Biochemist: What surface does this minibinder cover? The target is an arginase family protein from Anoxybacillus ayderensis.

Target: MKTEMKNRKFFIAIYIDFEEVKQSIDNNLPTYLTVDCDVFDPSIFLGVTYSFLGRWLYQDFLNIIHNILHNVNIIAVDFVEFNSQFDFGNVSISTLTSSILDILAIVGERHG

Starting binder: EELLSQDVKVDVSDERDDPLLLPVKARLDSVPVSPDDRTETKTFSEQRTYKINGKEITFSATLTDTYIYRDPQ

Co-folded model of the target and the binder:
């Protein structure tokens, strides 16, 4: 662990089972954040290739942002699985844009 | 029509003209494309104002969504 951490960026992936990832977070390491868009409920993010009911509403994501990610040294964000062909009424791209803006805000707050 | 690839370019800035540029990507896996494949581009923009360290700061995001698709044979 120590040898690998000296020369590598830490990666956080947000999937449906985020609790395991949460336990391994080191707030001081430069961190690459990956968000799988299928963690969102189709009511706010239909634009994925395979949708599943009973996923996160936006408040669930906001809770992650404000309670966990706000302390993380985020240096890059990657959103995966977005498929605009299945988006309806721009709801998915609007949710994606809101996620980006909310992450930018916590990065701006942390800056130190 | 069959989606072959999608790339979302994300441009972010703040109103202070000193953007905190966070690299952001959104994409779908791609396959090789040909000049005959159809390309569509759509743009979505939003801005939002936050209170950060006692100051109001406006962030803007523009997403340029480019996707390539092919009609089934």
């Amino acid at each position: 662990m120590k040898t690998e951490m000296k020369n590598r960026k830490f990666f956080i992936a947000i999937y449906i089972d985020f609790e395991e990832v949460k336990q391994s977070i080191d707030n001081n390491l430069p961190t690459y954040l990956t968000v799988d868009c299928d963690v969102f409920d189709p009511s706010i993010f239909l634009g994925v290739t395979y949708s599943f009911l009973g996923r996160w509403l936006y408040q669930d994501f906001l809770n992650i942002i404000h309670n966990i990610l706000h302390n993380v040294n985020i240096i890059a964000v990657d959103f995966v699985e977005f498929n605009s062909q299945f988006d309806f009424g721009n709801v998915s791209i609007s949710t994606l844009t809101s996620s980006i803006l909310d992450i930018l805000a916590i990065v701006g707050e942390r800056h130190g | 029509e069959e989606l072959l690839s999608q790339d979302v370019k994300v441009d972010v800035s703040d109103e202070r003209d000193d953007p905190l540029l966070l690299p952001v990507k959104a994409r779908l896996d791609s396959v090789p494309v040909s000049p005959d494949d159809r390309t569509e581009t759509k743009t979505f923009s939003e801005q939002r104002t936050y209170k950060i360290n006692g100051k109001e700061i406006t962030f803007s995001a523009t997403l340029t969504d480019t996707y390539i698709y092919r009609d089934p044979q």

Structural biologist: It covers a strand edge, target A76 to V80, the segment after it, and a largely hydrophobic helix face from target I93 to E109. All structures and binding changes here are predictions, not measurements. Each candidate is compared with the baseline, the best design so far. Substitutions are always in the binder, and their contact partners in the target.

Biochemist: What about K25F with F44K? K25 makes backbone hydrogen bonds with target V77 and F79, while F44 rests on I93, S94 and T97.

Structural biologist: Predicted affinity falls sharply, and no reliable binding arrangement emerges. Lysine may be a poor cover for that helix patch, though either substitution could be responsible.

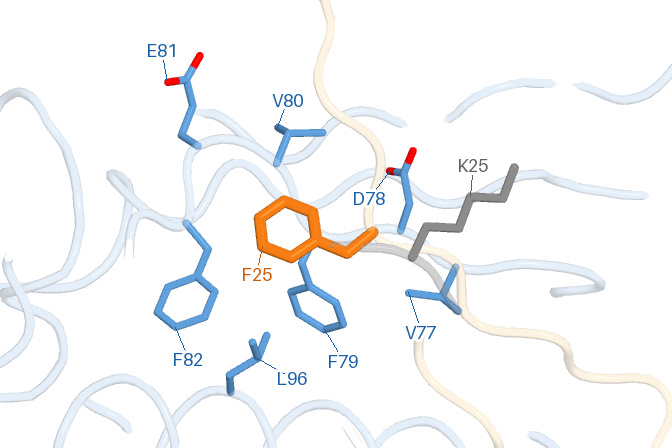
K25F near target V77 to F82, with the old side chain gray, the new one orange and target residues blue. In every panel, a dashed line is a polar contact in that particular model; some don't hold up in repeat predictions, and the text doesn't count them.

Biochemist: And Q6F with I52F? Q6 touches target N83 and hydrogen-bonds to the S84 backbone, and I52 meets E109.

Structural biologist: This candidate ranks far lower, with its placement uncertain. Phenylalanine cannot supply glutamine's side-chain hydrogen bond, which may contribute.

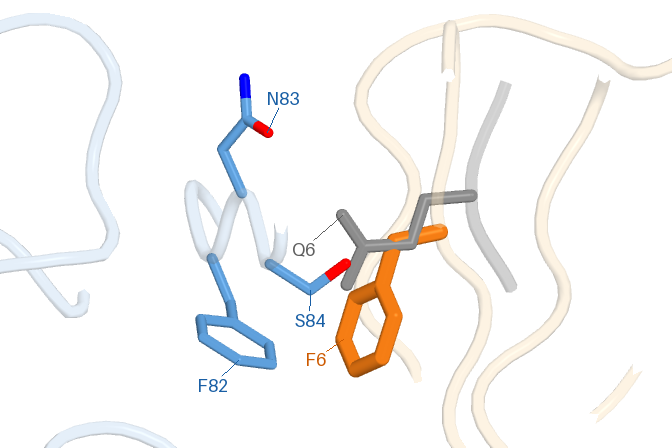
Q6F beside target F82, N83 and S84.

Biochemist: Suppose I52K changes that E109 contact, alongside N53Y, where the asparagine grazes target G108 and E109?

Structural biologist: It scores far below the baseline. Lysine near glutamate sounds attractive, but there is no dependable pose to explain the result.

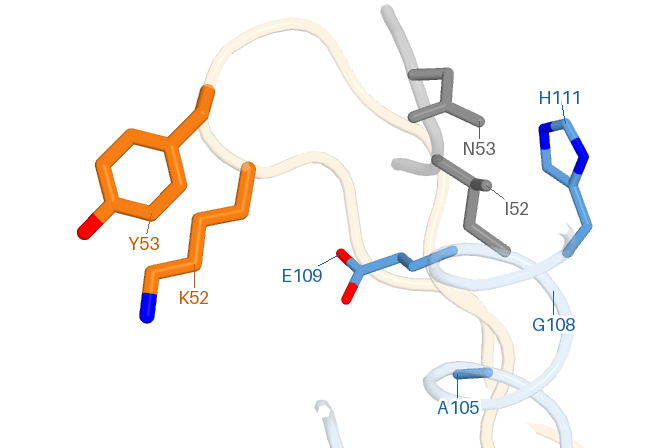
I52K and N53Y laid onto the earlier pose, near target A105, G108, E109 and H111.

Biochemist: How do E46Y and L63F fare? E46 touches target L101, and L63 sits among I93, L96, T97 and I100.

Structural biologist: They rank much lower, without a convincing complex. Two added rings may crowd the binder's sheet against the helix.

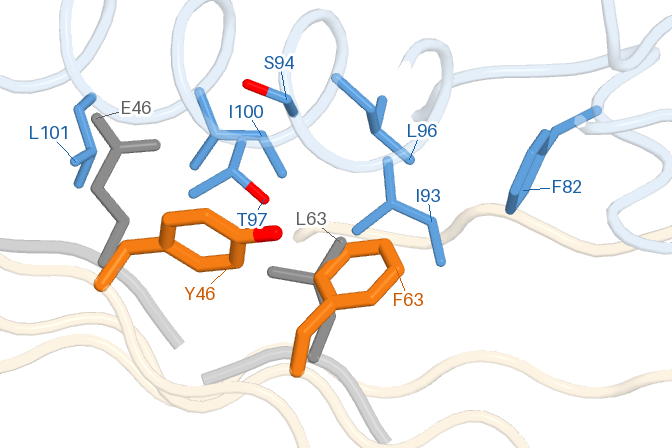
L63F and E46Y with target F82 and helix residues from I93 to L101.

Biochemist: Take A26S, F44M and F59I. A26 brushes target F79, F44 covers the I93 patch, and F59 contacts L104 and A105.

Structural biologist: There is a large fall in predicted affinity, and the binder cannot be placed reliably. Removing two rings might leave the helix poorly covered.

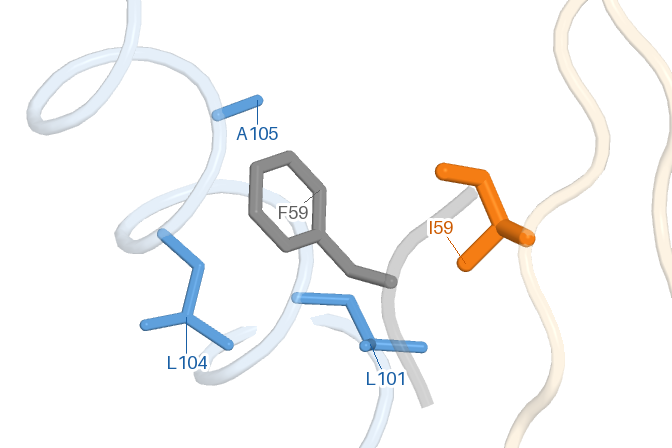
F59I laid onto the earlier pose, beside target L101, L104 and A105.

Biochemist: What of F44S, A61L and L63D? F44 and L63 share target I93 and T97, and A61 faces L101.

Structural biologist: The candidate scores far below the baseline and has no trustworthy pose. Burying aspartate while losing a large hydrophobic neighbor is probably costly.

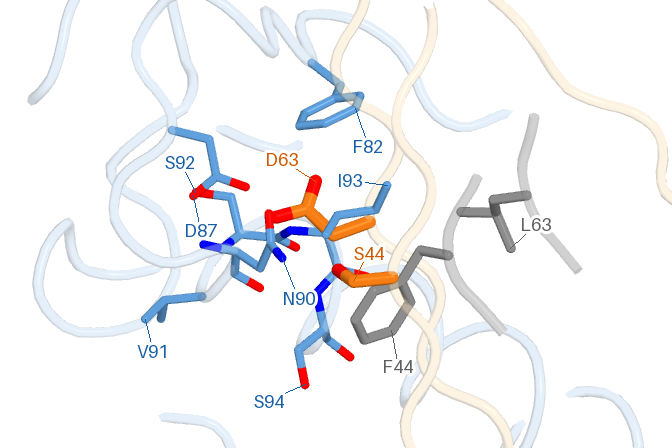
L63D and F44S laid onto the earlier pose, near target F82, N90, I93 and S94.

Biochemist: And P23L with Y50T? P23 touches target A76 and pairs with the V77 backbone. Binder Y50 lies over L101, D102 and A105, hydrogen-bonding to the first two.

Structural biologist: It ranks far lower, with no clear docking arrangement. Threonine is probably too short to replace tyrosine's contacts, although P23L may contribute.

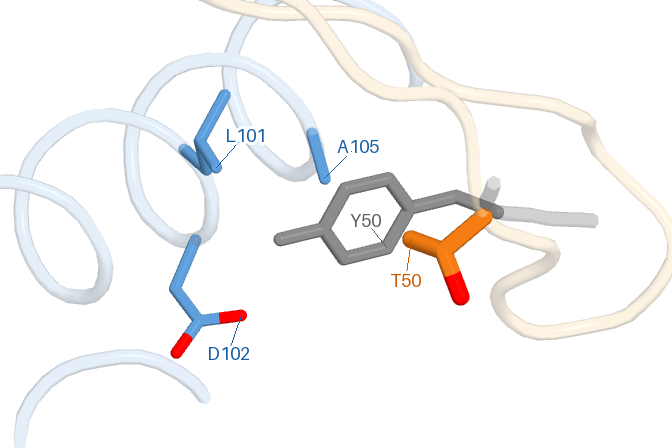
Y50T laid onto the earlier pose, beside target L101, D102 and A105.

Biochemist: What happens with P23R, K25R and E46M? P23 and K25 pair with the target strand, while E46 meets L101.

Structural biologist: Predicted affinity rises, and all three enter the baseline. R23 makes backbone bonds with target V77 and F79, while R25 bonds to F79 and touches V80. M46 spans S94, T97, S98 and L101. Binder L20 gains contacts with I74 and I75, though Q6 loses some packing. Replacing proline frees a backbone NH for strand pairing, and methionine plausibly suits the helix better than a charge, but their contributions cannot be separated.

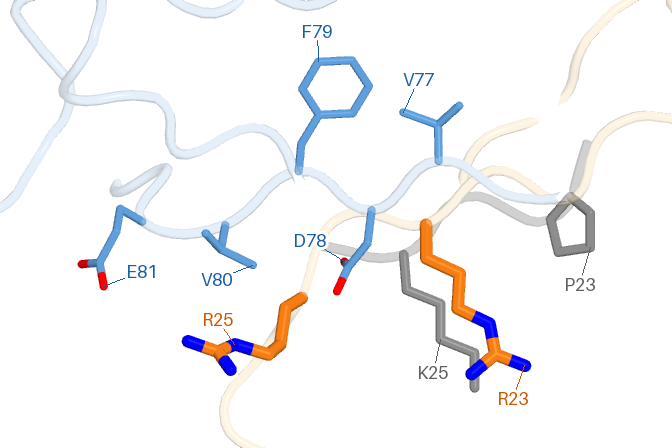
K25R and P23R along target V77 to E81, with the old binder laid onto the new pose.

Biochemist: How about K51L and F59L? K51 only skims target E109, and F59 lies against L104 and A105.

Structural biologist: This pair scores above the baseline and is carried forward. L59 keeps both partners, L51 has no consistent contact, and binder N53 now leans on E109. Leucine may fit the helix more comfortably, or K51L may act indirectly.

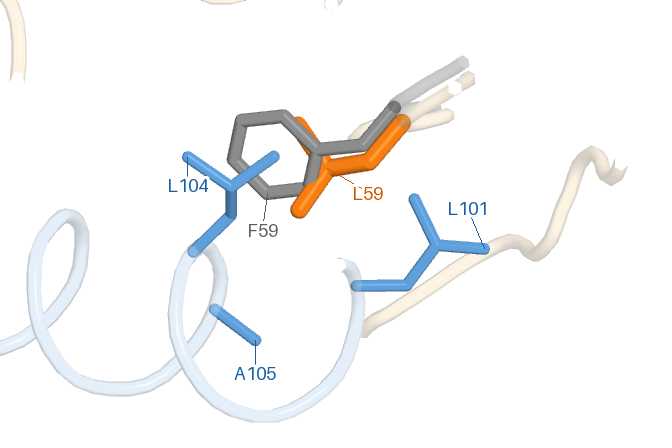
F59L beside target L101, L104 and A105.

Biochemist: And E2R with L22F? E2 hardly reaches target Q85, while L22 now contacts V77 and L104.

Structural biologist: The candidate ranks higher and becomes the baseline. R2 remains peripheral, whereas F22 reaches target V77, I100, I103 and L104. The ring probably fills hydrophobic space between strand and helix, although it is not tested alone. Binder Q6 also gains hydrogen bonds to the F82 and S84 backbones, and R16 meets V107.

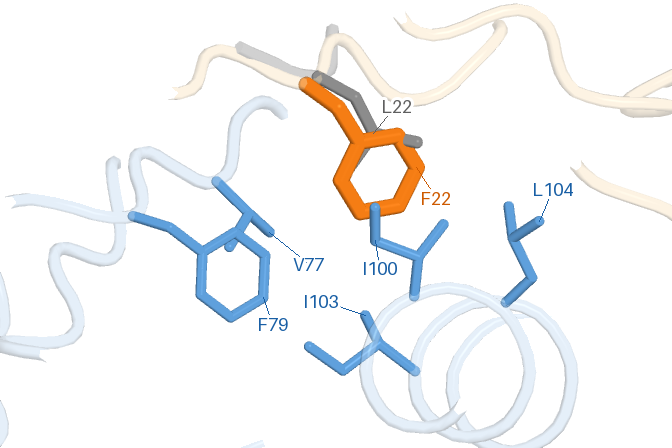
L22F among target V77, F79, I100, I103 and L104.

Biochemist: What do R25V and R70A do? In this baseline R25 forms a salt bridge with target D78 and backbone bonds with F79, E81 and F82. R70 grazes Q85.

Structural biologist: Predicted affinity falls. V25 touches D78 and V80 but keeps only the F79 backbone bond, and A70 has no lasting contact. Losing the charge pair and some strand pairing is the likely cost.

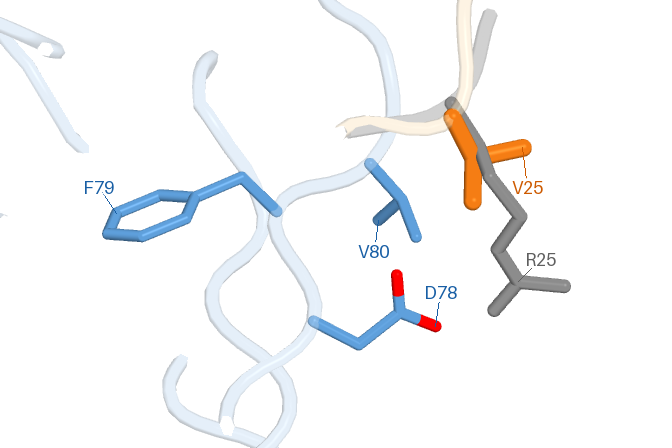
R25V beside target D78, F79 and V80.

Biochemist: Consider L21M, I52L and A61F. L21 pairs with the backbone of target I75 and V77, I52 contacts A105, G108 and E109, and A61 faces L101.

Structural biologist: That scores far below the baseline. M21 loses its hold on the strand, L52 merely brushes L101, and F61 meets I93, L96 and T97 instead. A ring replacing alanine may push the sheet out of position.

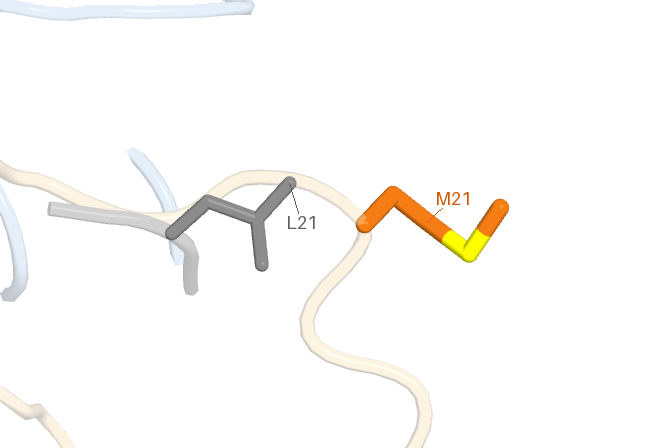
L21M, with the old binder laid onto the new pose and no target residue close enough to draw.

Biochemist: What if L20F and F22L move the ring along the chain? L20 touches target I74, I75 and V107, and F22 sits between strand and helix.

Structural biologist: The swap ranks much lower. F20 adds contacts with A76, V77 and L104, but L22 loses I103 and L104 while gaining F79. The ring's location seems to matter more than how many neighbors it touches.

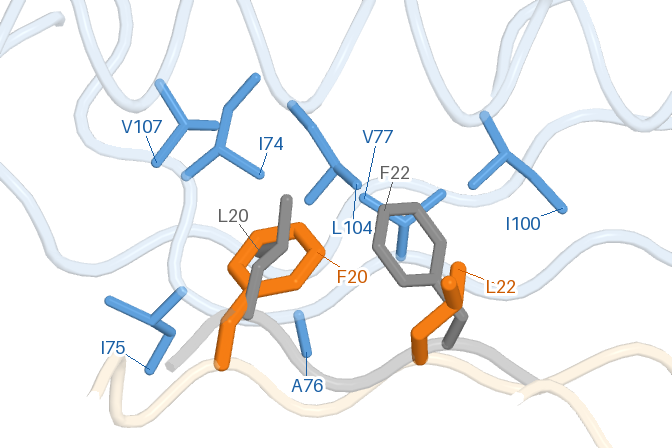
L20F and F22L near target I74 to V77, I100, L104 and V107.

Biochemist: And V24M with N53T? V24 contacts target F82 and L96, while N53 hydrogen-bonds to the E109 and G112 backbones.

Structural biologist: Predicted affinity falls steeply. M24 only skims V77, and T53 stays by E109 and G112 but loses the bond to G112. Methionine may be too long for valine's space, though either change could matter.

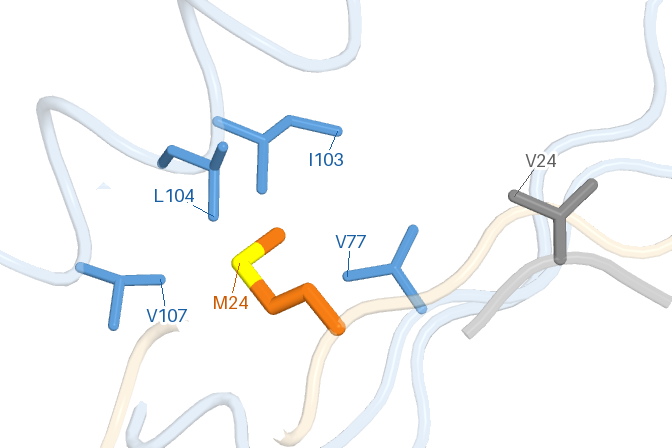
V24M near target V77, I103, L104 and V107, with the old binder laid onto the new pose.

Biochemist: How do R2E, R16N and L59M compare? R2 grazes target Q85, R16 rests on V107, and L59 meets L104 and A105.

Structural biologist: They score below the baseline. E2 stays marginal and M59 keeps the same partners, but N16 leaves V107 and scarcely reaches G108. Binder L21 and R25 also lose some backbone pairing. The shorter side chain at 16 may be part of the cause.

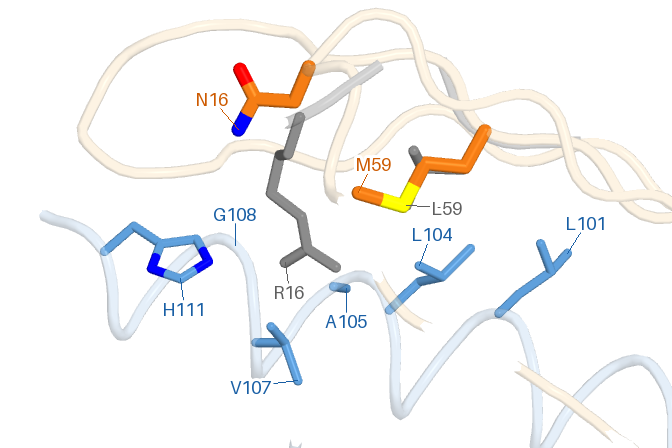
L59M and R16N near target L104, A105, V107 and G108.

Biochemist: What about M46F and A61S? M46 spans target S94, T97, S98 and L101, and A61 also touches L101.

Structural biologist: This candidate ranks far lower. F46 retains only T97 and L101, and S61 makes little contact. A rigid ring may follow the helix less well than methionine, and serine's hydroxyl may suit L101 poorly.

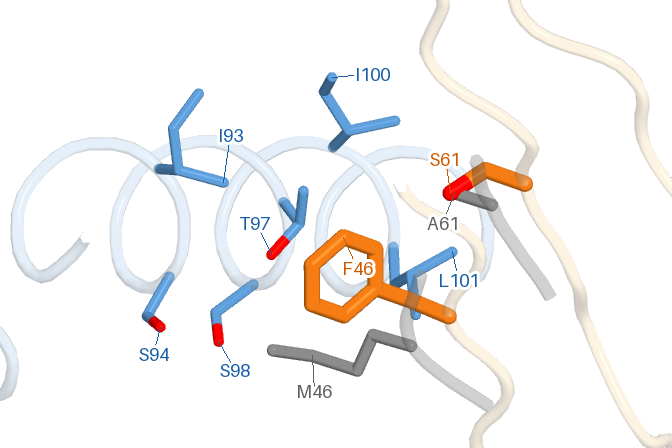
M46F and A61S against target helix residues including S94, T97, S98 and L101.

Biochemist: And Q6N, R23K and L63F? Q6 hydrogen-bonds to target F82 and S84, R23 pairs with V77 and F79, and L63 contacts I93, L96, T97 and I100.

Structural biologist: Predicted affinity falls a long way, and the pose shifts. N6 has no stable contact, K23 pairs only with V77, and F63 trades T97 and I100 for F82. Asparagine may be too short, and the ring too bulky.

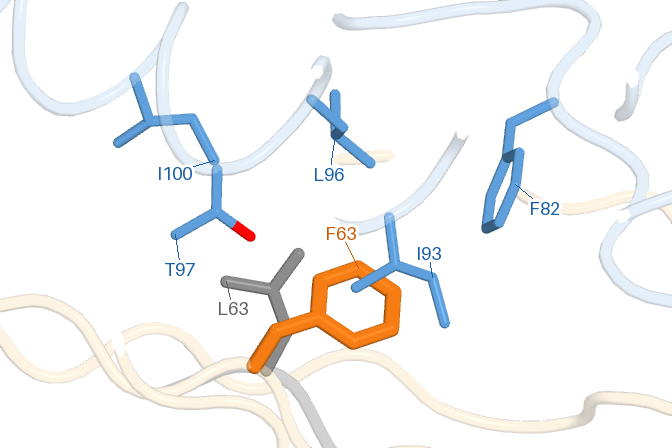
L63F among target F82, I93, L96, T97 and I100.

Biochemist: Which design comes out best overall?

Structural biologist: The one carrying E2R, L22F, P23R, K25R, E46M, K51L and F59L. It ranks far higher than the start, with a confidently predicted interface.

Final binder: ERLLSQDVKVDVSDERDDPLLFRVRARLDSVPVSPDDRTETKTFSMQRTYLINGKEITLSATLTDTYIYRDPQ

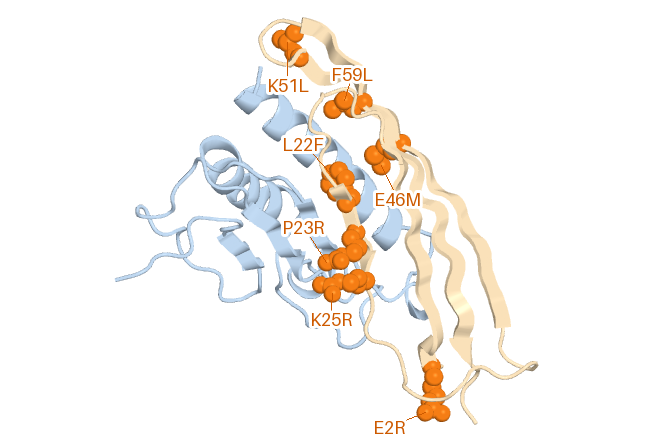
The final complex, with the target pale blue, the binder pale orange and side chains that differ from the start as orange spheres.

Biochemist: So what does this target want from a binder?

Structural biologist: The predictions favor backbone pairing from binder L21, R23 and R25 along target I75 to F82, with arginine at 25 reaching target D78. Between strand and helix, they favor an aromatic ring at binder 22 and a compact valine at 24.

Over the helix, they favor a fitted hydrophobic layer of binder F44, flexible M46, I52, L59, small A61 and L63. Polar contacts border it: binder R48 and Y50 engage target D102, binder Q6 reaches target F82 and S84, and binder N53 holds the helix end.

Because substitutions come in groups, the warnings are inferences. In the binder, the predictions argue against proline at 23, rings at 46, 61 or 63, polar or charged replacements at 44 or 63, and shorter side chains at 6, 16, 25 or 50.